# Nanobody mutations against a ClbS/DfsB family four-helix bundle protein

The starting design is a nanobody (VHH) modelled against a mostly helical, largely acidic face of its target, a bacterial ClbS/DfsB family four-helix bundle protein. All structures here are predictions, and every effect on binding is computed from them rather than measured.

Target sequence: MVLQEIIDDIHALKEDLESYERKYGVLSETFYESYINGEAPEDENWVLDWSDWAGAYKIWLRRQEQYRETIS

Starting design: EVQLLESGGGEVQPGGSLRLSCAASGFEDDDYDDSWYRQAPGKQREWVSTIREEGGTLYAESVKGRFTISRDNAKNTLYLQMSSLRAEDTAVYYCAKRNYYYHVGNRTAYPYWGQGTLVTVKP

Backbone model:
């Protein structure tokens, strides 16, 4: 990936993460730590949302790593 | 090309068992969780089970204790072992695999769905 693509992805993912944070009332880092430790949603209708949220956070972290690698 | 192919559906008597399979191909390693859903005639699609990347499993209350989700990563195959089947389990069963990929101007954030496999539990 070229540097501008990495930056664009970081910004797009941040918008998605903020939308989930507003919907569920917790910041993505806190959510993700609970999620990987096995926290299940109280409402079965949230299962897909939480999967998407966790995926978005994981990729957002990966794009930040890629950014650091590219500028080093 | 991304593909999901469900198989293993069929007719079964109440109390019987079936094992569903979902063969996945063309997916990148950005996918995170695999799920089964089902849709009975005239009803909305409902979640059945999820297996998380780390192996944790989740079940809808209606199937807990009767269904078991599993995954063979070497074969890229998701399974649903169904037992103690009831008439209300009659539905088309779908696997869903999330392939979340962000790239400039191209966002793939949706579960991919197979075409489904029909499970009929006879009265």
């Amino acid at each position: 990936m070229v540097l501008q693509e990495i930056i664009d992805d970081i910004h797009a993912l941040k918008e998605d993460l903020e939308s989930y944070e507003r919907k569920y009332g917790v910041l993505s880092e806190t959510f993700y730590e609970s999620y990987i430790n096995g926290e299940a949603p109280e409402d079965e209708n949230w299962v897909l949302d939480w999967s998407d949220w966790a995926g978005a956070y994981k990729i957002w972290l990966r794009r930040q790593e890629q950014y650091r690698e590219t500028i080093s | 090309e991304v593909q999901l192919l469900e198989s293993g559906g069929g007719e079964v008597q109440p109390g019987g068992s079936l094992r569903l399979s979902c063969a996945a191909s063309g997916f990148e390693d950005d996918d995170y969780d695999d799920s089964w859903y089902r849709q009975a005639p005239g009803k909305q699609r409902e979640w059945v089970s999820t297996i998380r990347e780390e192996g944790g499993t989740l079940y809808a209350e209606s199937v807990k204790g009767r269904f078991t989700i599993s995954r063979d990563n070497a074969k890229n195959t998701l399974y649903l072992q169904m037992s103690s089947l009831r008439a209300e389990d009659t539905a088309v069963y779908y696997c869903a695999k999330r392939n979340y990929y962000y790239h400039v101007g191209n966002r793939t954030a949706y579960p991919y769905w197979g075409q489904g496999t029909l499970v009929t539990v006879k009265p």

Numbering is sequential along each chain, without an antibody scheme. Target residues are always labelled as such; all others are the binder's.

In CDR3, Y100 lies against target L13, G55, A56 and I59 and hydrogen-bonds to target D16, while R98 and R107 form salt bridges. D33 of CDR1 and R52 of CDR2 meet at target Y35, and framework W47 rests on target E44 and V47. Each mutant is made from, and compared with, the incumbent, the best design so far.

## CDR3 and the edges of the interface

The first mutant is E54→L + R98→H + Y102→V + V104→H. E54 grazes target Y35 and I36, and R98 pairs with target D52. Y102 covers target D9, A12 and L13, V104 covers target E5 and D8, and their backbones bond to target R63 and D9, respectively.

Predicted affinity is higher, and this becomes the incumbent. L54 meets target I36, while H98 fits against target L48 and S51 and hydrogen-bonds to target D52. V102 reaches target I59, H104 stays on target E5, and G105 and R107 gain bonds to target D9 and E15. CDR3 may be better seated, though no single mutation can be credited.

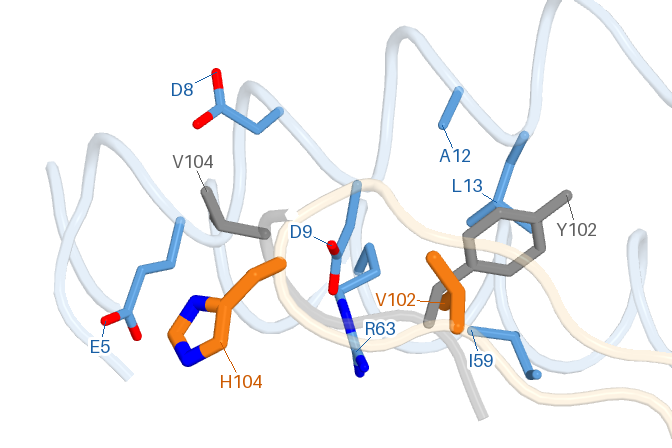
Y102→V and V104→H near target E5, D9, L13 and I59, with old side chains gray, new ones orange and target residues blue. Throughout, dashed lines are the polar contacts of just the one model drawn; some don't hold up in repeat predictions, and the text doesn't count them.

D31→Y + L58→F changes a residue that brushes target K58 and one resting on target A40. The pair is computed to be unfavorable. Y31 lies on target A54, G55 and K58, and F58 adds target P41, so the contacts do not explain the decline.

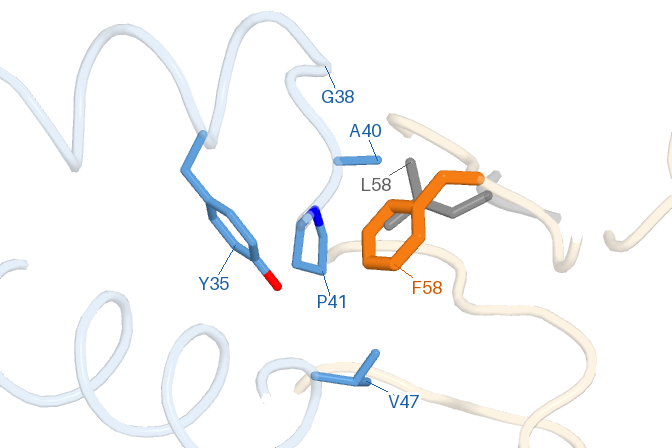
L58→F beside target A40 and P41.

In N99→R + Y101→L, the asparagine has no lasting partner and the tyrosine only skims target I59. Predicted affinity is essentially unchanged, and the incumbent stays. The replacements are equally uninvolved, which probably explains the tolerance.

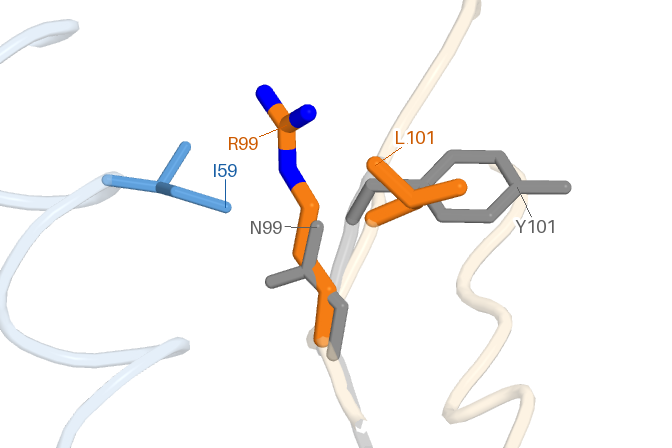
Y101→L and N99→R with target I59.

N99→S + G105→R alters the same asparagine and a glycine whose backbone bonds to target D9. The mutant is inferior by the score. R105 keeps that bond and adds a salt bridge to target D8, but Y100 loses its packing against target D52, perhaps because the loop shifts.

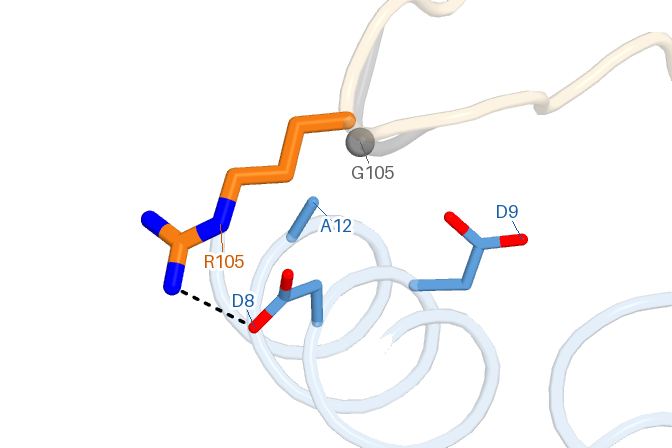
G105→R near target D8, D9 and A12.

## CDR3 around target D16 and D52

R107→I + A109→R removes an arginine that lies on target A12 and pairs with target E15 and D16, and replaces an alanine just reaching target D52. It is superior by the score, and both mutations carry forward. I107 stays on target A12, while R109 takes over the salt bridge to target D16 and leans on target D52. The charge seems better placed between these two acids, with a nonpolar side chain facing the target's alanine.

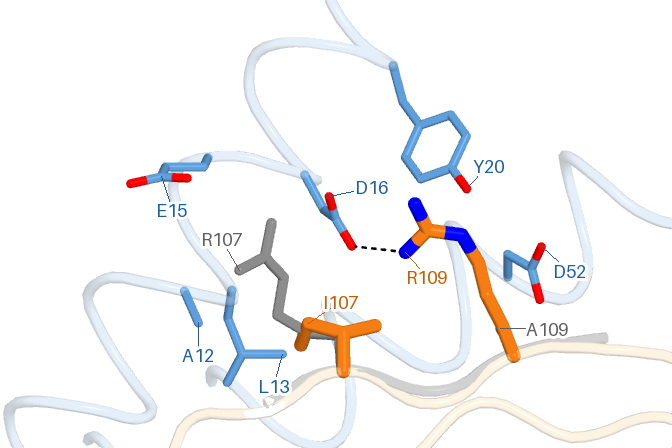
R107→I and A109→R among target A12, E15, D16 and D52.

L58→M + H98→Y changes the leucine on target A40 and the histidine that touches target L48 and bonds to target D52. Predicted affinity is much lower. Both replacements keep those contacts, leaving the loss unexplained, although tyrosine may be too bulky here.

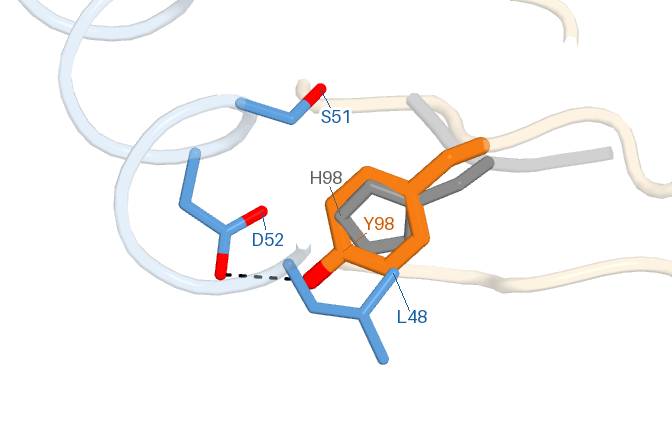
H98→Y against target L48, S51 and D52.

In N99→H + Y100→L, N99 grazes target D52, whereas Y100 spans target L13, D52, G55, A56 and I59 and bonds to target D16. The change is computed to be strongly unfavorable. H99 has no steady partner, L100 retains only target A56 and I59, and H98 loses its hydrogen bond. Leucine probably cannot replace the reach and hydroxyl of tyrosine.

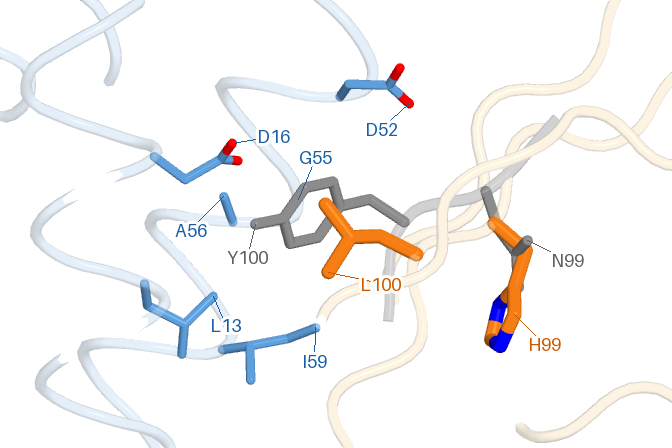
Y100→L and N99→H with target L13, D16, A56 and I59.

H98→Y + H103→G again replaces the histidine on target L48 and D52, along with one lacking any stable contact. This mutant is far inferior by the score. Y98 now touches only target S51, and G103 brushes target D9. The lost bond to target D52 may contribute, but Y98 fared badly even with it, suggesting a poor fit of the larger ring.

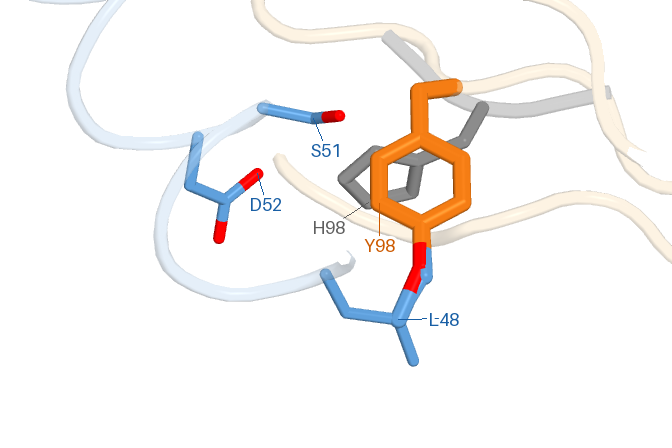
H98→Y beside target L48, S51 and D52.

## CDR1 and CDR2 around target Y35, with CDR3

R52→N + L54→D + L58→M + Y100→V spans two patches. R52 hydrogen-bonds to target Y35 and to the backbone of target Y35 and E39. The leucines rest on target Y35 and A40, and Y100 bridges target D16 and the helix carrying target G55.

Predicted affinity is lower. N52 bonds to the backbone of target Y35 and I36, D54 touches target I36, and M58 spreads along the target's loop. V100 gives up target L13, D16 and A56, a loss that the new CDR2 contacts apparently do not repay.

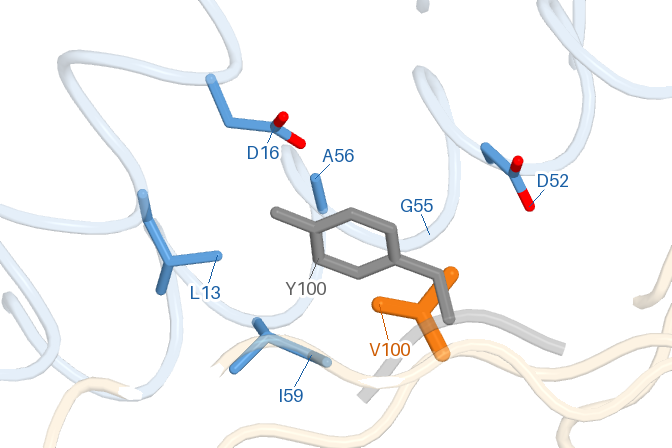
Y100→V with target D16, D52, G55 and I59.

D31→Y + H98→Y replaces an aspartate now paired with target K58 and the histidine on target L48 and D52. It is computed to be unfavorable. Y31 trades the salt bridge for packing and a bond to target Y35, and Y98 keeps target D52 but leaves target L48. Every mutant containing Y98 has declined, which implicates it without isolating it.

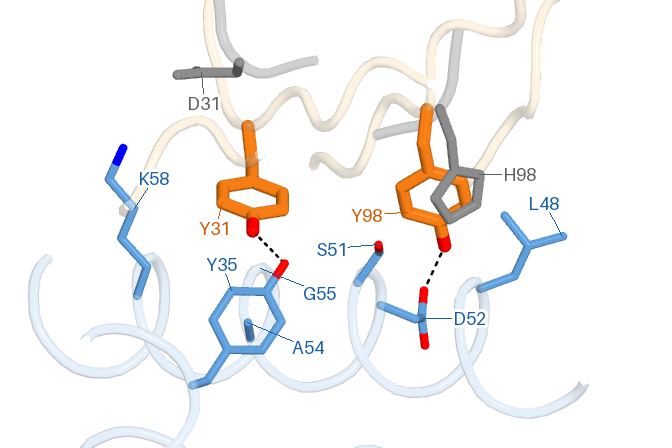
H98→Y and D31→Y near target Y35, S51, D52 and K58.

L54→G + Y100→I removes the leucine on target Y35 and the ring stretching from target I59 to target D16. The mutant is inferior by the score. G54 makes no lasting contact, and I100 holds only target G55, A56 and I59. Hydrophobicity alone again appears insufficient at position 100.

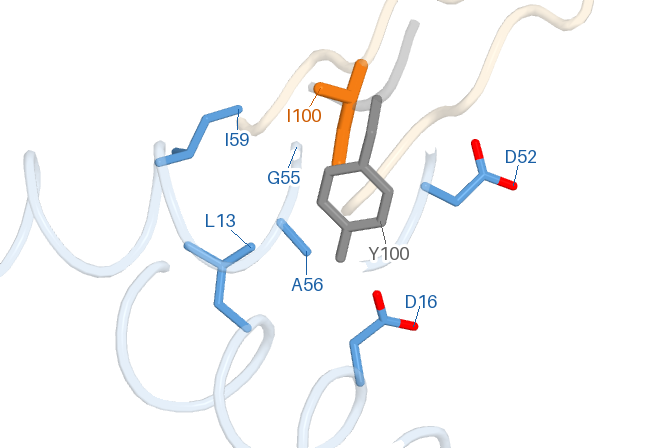
Y100→I among target D16, G55, A56 and I59.

R52→Y + L54→I + L58→D + R109→H changes the CDR2 residues on target Y35, E39 and A40, plus the arginine paired with target D16. Predicted affinity is far lower. The complex cannot be modelled reliably, so no new contacts can be assigned. Removing two arginines and adding an acid plausibly suits this acidic surface poorly.

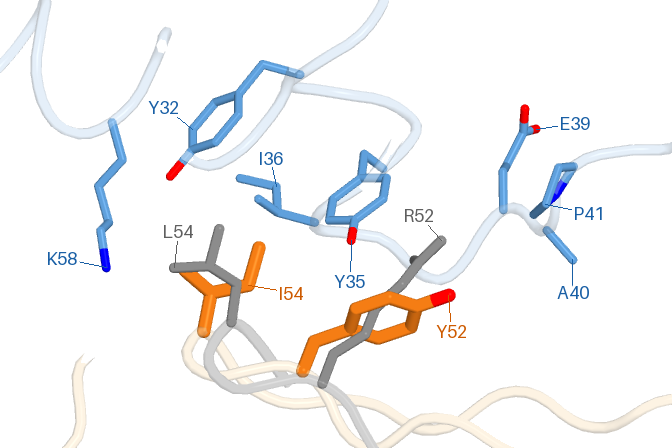
R52→Y and L54→I with target Y35, I36 and E39.

In D33→G + L54→F + G105→A + R109→K, D33 bonds to target Y35 and S51, L54 touches target Y35, G105 bonds to target D9, and R109 pairs with target D16. The set is computed to be unfavorable. F54 meets target I36, and A105 and K109 preserve the old bonds, but G33 loses its partners. That loss is the likeliest cause, though it is not tested alone.

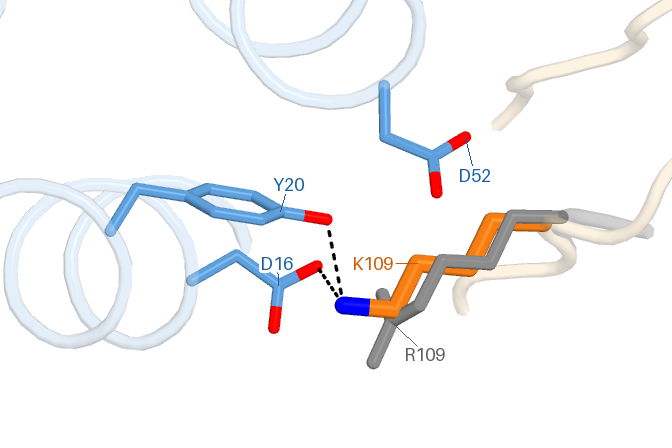
R109→K near target D16, Y20 and D52.

R52→D + Y101→S replaces the arginine holding target Y35 and E39 and a tyrosine skimming target I59. It is far inferior by the score. S101 remains marginal, and the binder's D52 finds no steady partner. Aspartate cannot donate hydrogen bonds to backbone carbonyls and may be repelled by nearby acids.

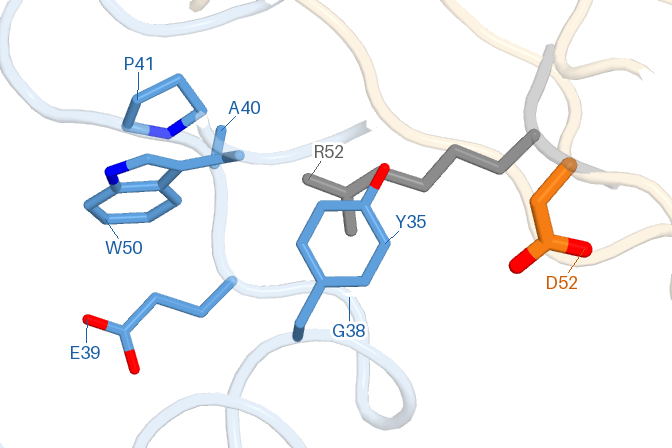
R52→D beside target Y35, G38 and E39.

R52→T + Y100→F + Y101→F + R109→I alters the same two residues, along with the tyrosine and arginine that engage target D16. Predicted affinity is much lower. T52 contacts target Y35 and I36 but misses target E39, and F101 has no stable contact. F100 and I109 still touch target D52, yet neither bonds to target D16. Packing seems unable to replace these polar links.

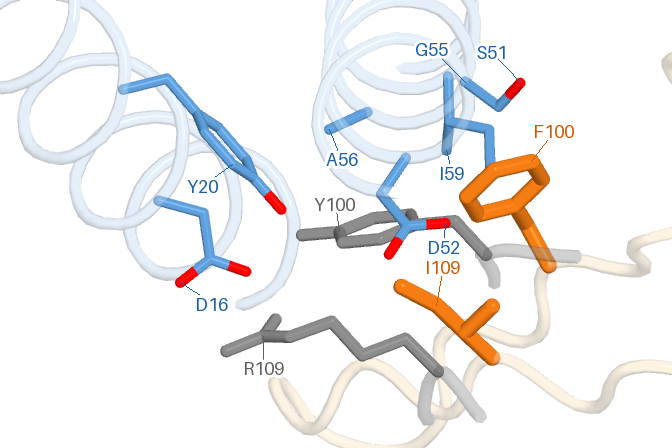
Y100→F and R109→I with target D16, D52, G55 and I59.

R52→D + Y100→L changes the arginine on target Y35 and E39 and the tyrosine bonded to target D16. It is computed to be highly unfavorable. No trustworthy binding arrangement emerges, consistent with weakening two anchors at once.

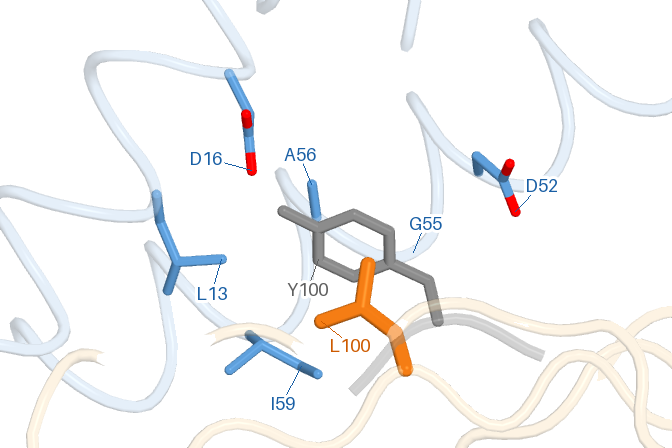
Y100→L with target L13, D16, A56 and I59.

## The rim at target K58 and D9

E53→D + H103→G shortens an acid paired with target K58 and removes a side chain with no lasting contact. Predicted affinity is higher, making this the incumbent. D53 keeps the salt bridge, G103 grazes target D9, and H104 regains a backbone bond to target D9. Glycine may relax the loop, or the shorter acid may hold its partner with less loss of freedom; the two effects are not separated.

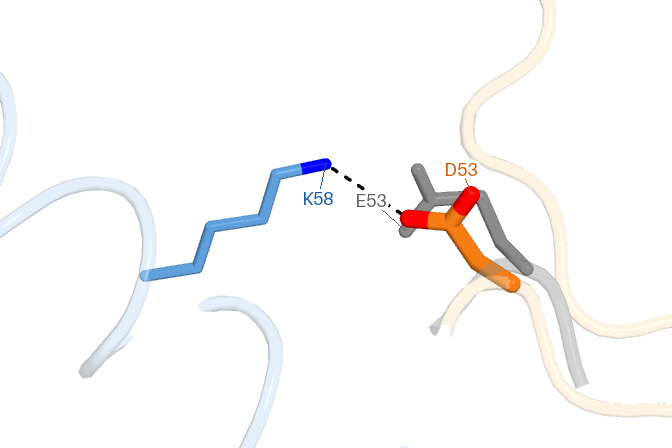
E53→D beside target K58.

## What the target wants from a binder

The best design overall carries E53→D + E54→L + R98→H + Y102→V + H103→G + V104→H + R107→I + A109→R. It is far superior to the start by the score, and its interface is predicted with confidence.

Final design: EVQLLESGGGEVQPGGSLRLSCAASGFEDDDYDDSWYRQAPGKQREWVSTIRDLGGTLYAESVKGRFTISRDNAKNTLYLQMSSLRAEDTAVYYCAKHNYYVGHGNITRYPYWGQGTLVTVKP

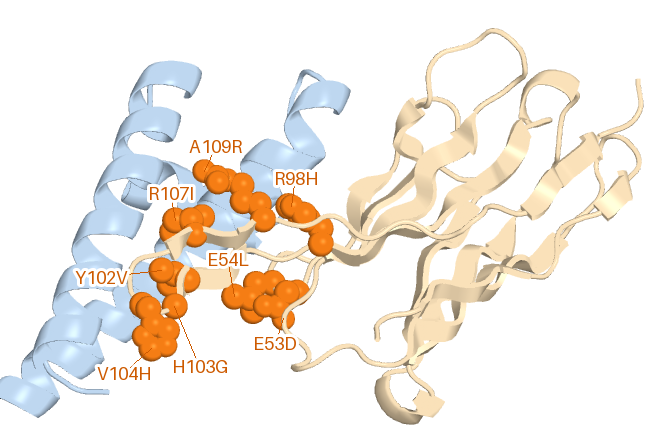
The final complex, with the target pale blue, the binder pale orange and side chains that differ from the start as orange spheres.

Because mutations came in groups, preferences at single positions are inferred. In CDR3, the predictions favor tyrosine at 100, packing between helices and bonding to target D16, with histidine at 98 for target S51 and D52 and arginine at 109 bridging target D16 and D52. Nonpolar V102 and I107 cover target L13, I59 and A12, while the backbone at 104 and 105 holds target D9.

Around target Y35, the predictions favor hydrogen bonds from D33 and R52. These are supported by an acid at 53 for target K58, leucines at 54 and 58 on target I36 and A40, and framework W47.

The predictions argue against tyrosine at 98, side chains at 100 that cannot bond to target D16, replacing R52 (especially with an acid) and removing the side chain of D33. Extra contacts at the rim, such as aromatics at 31 and 58 or arginine at 105, bring no predicted gain in the combinations tried.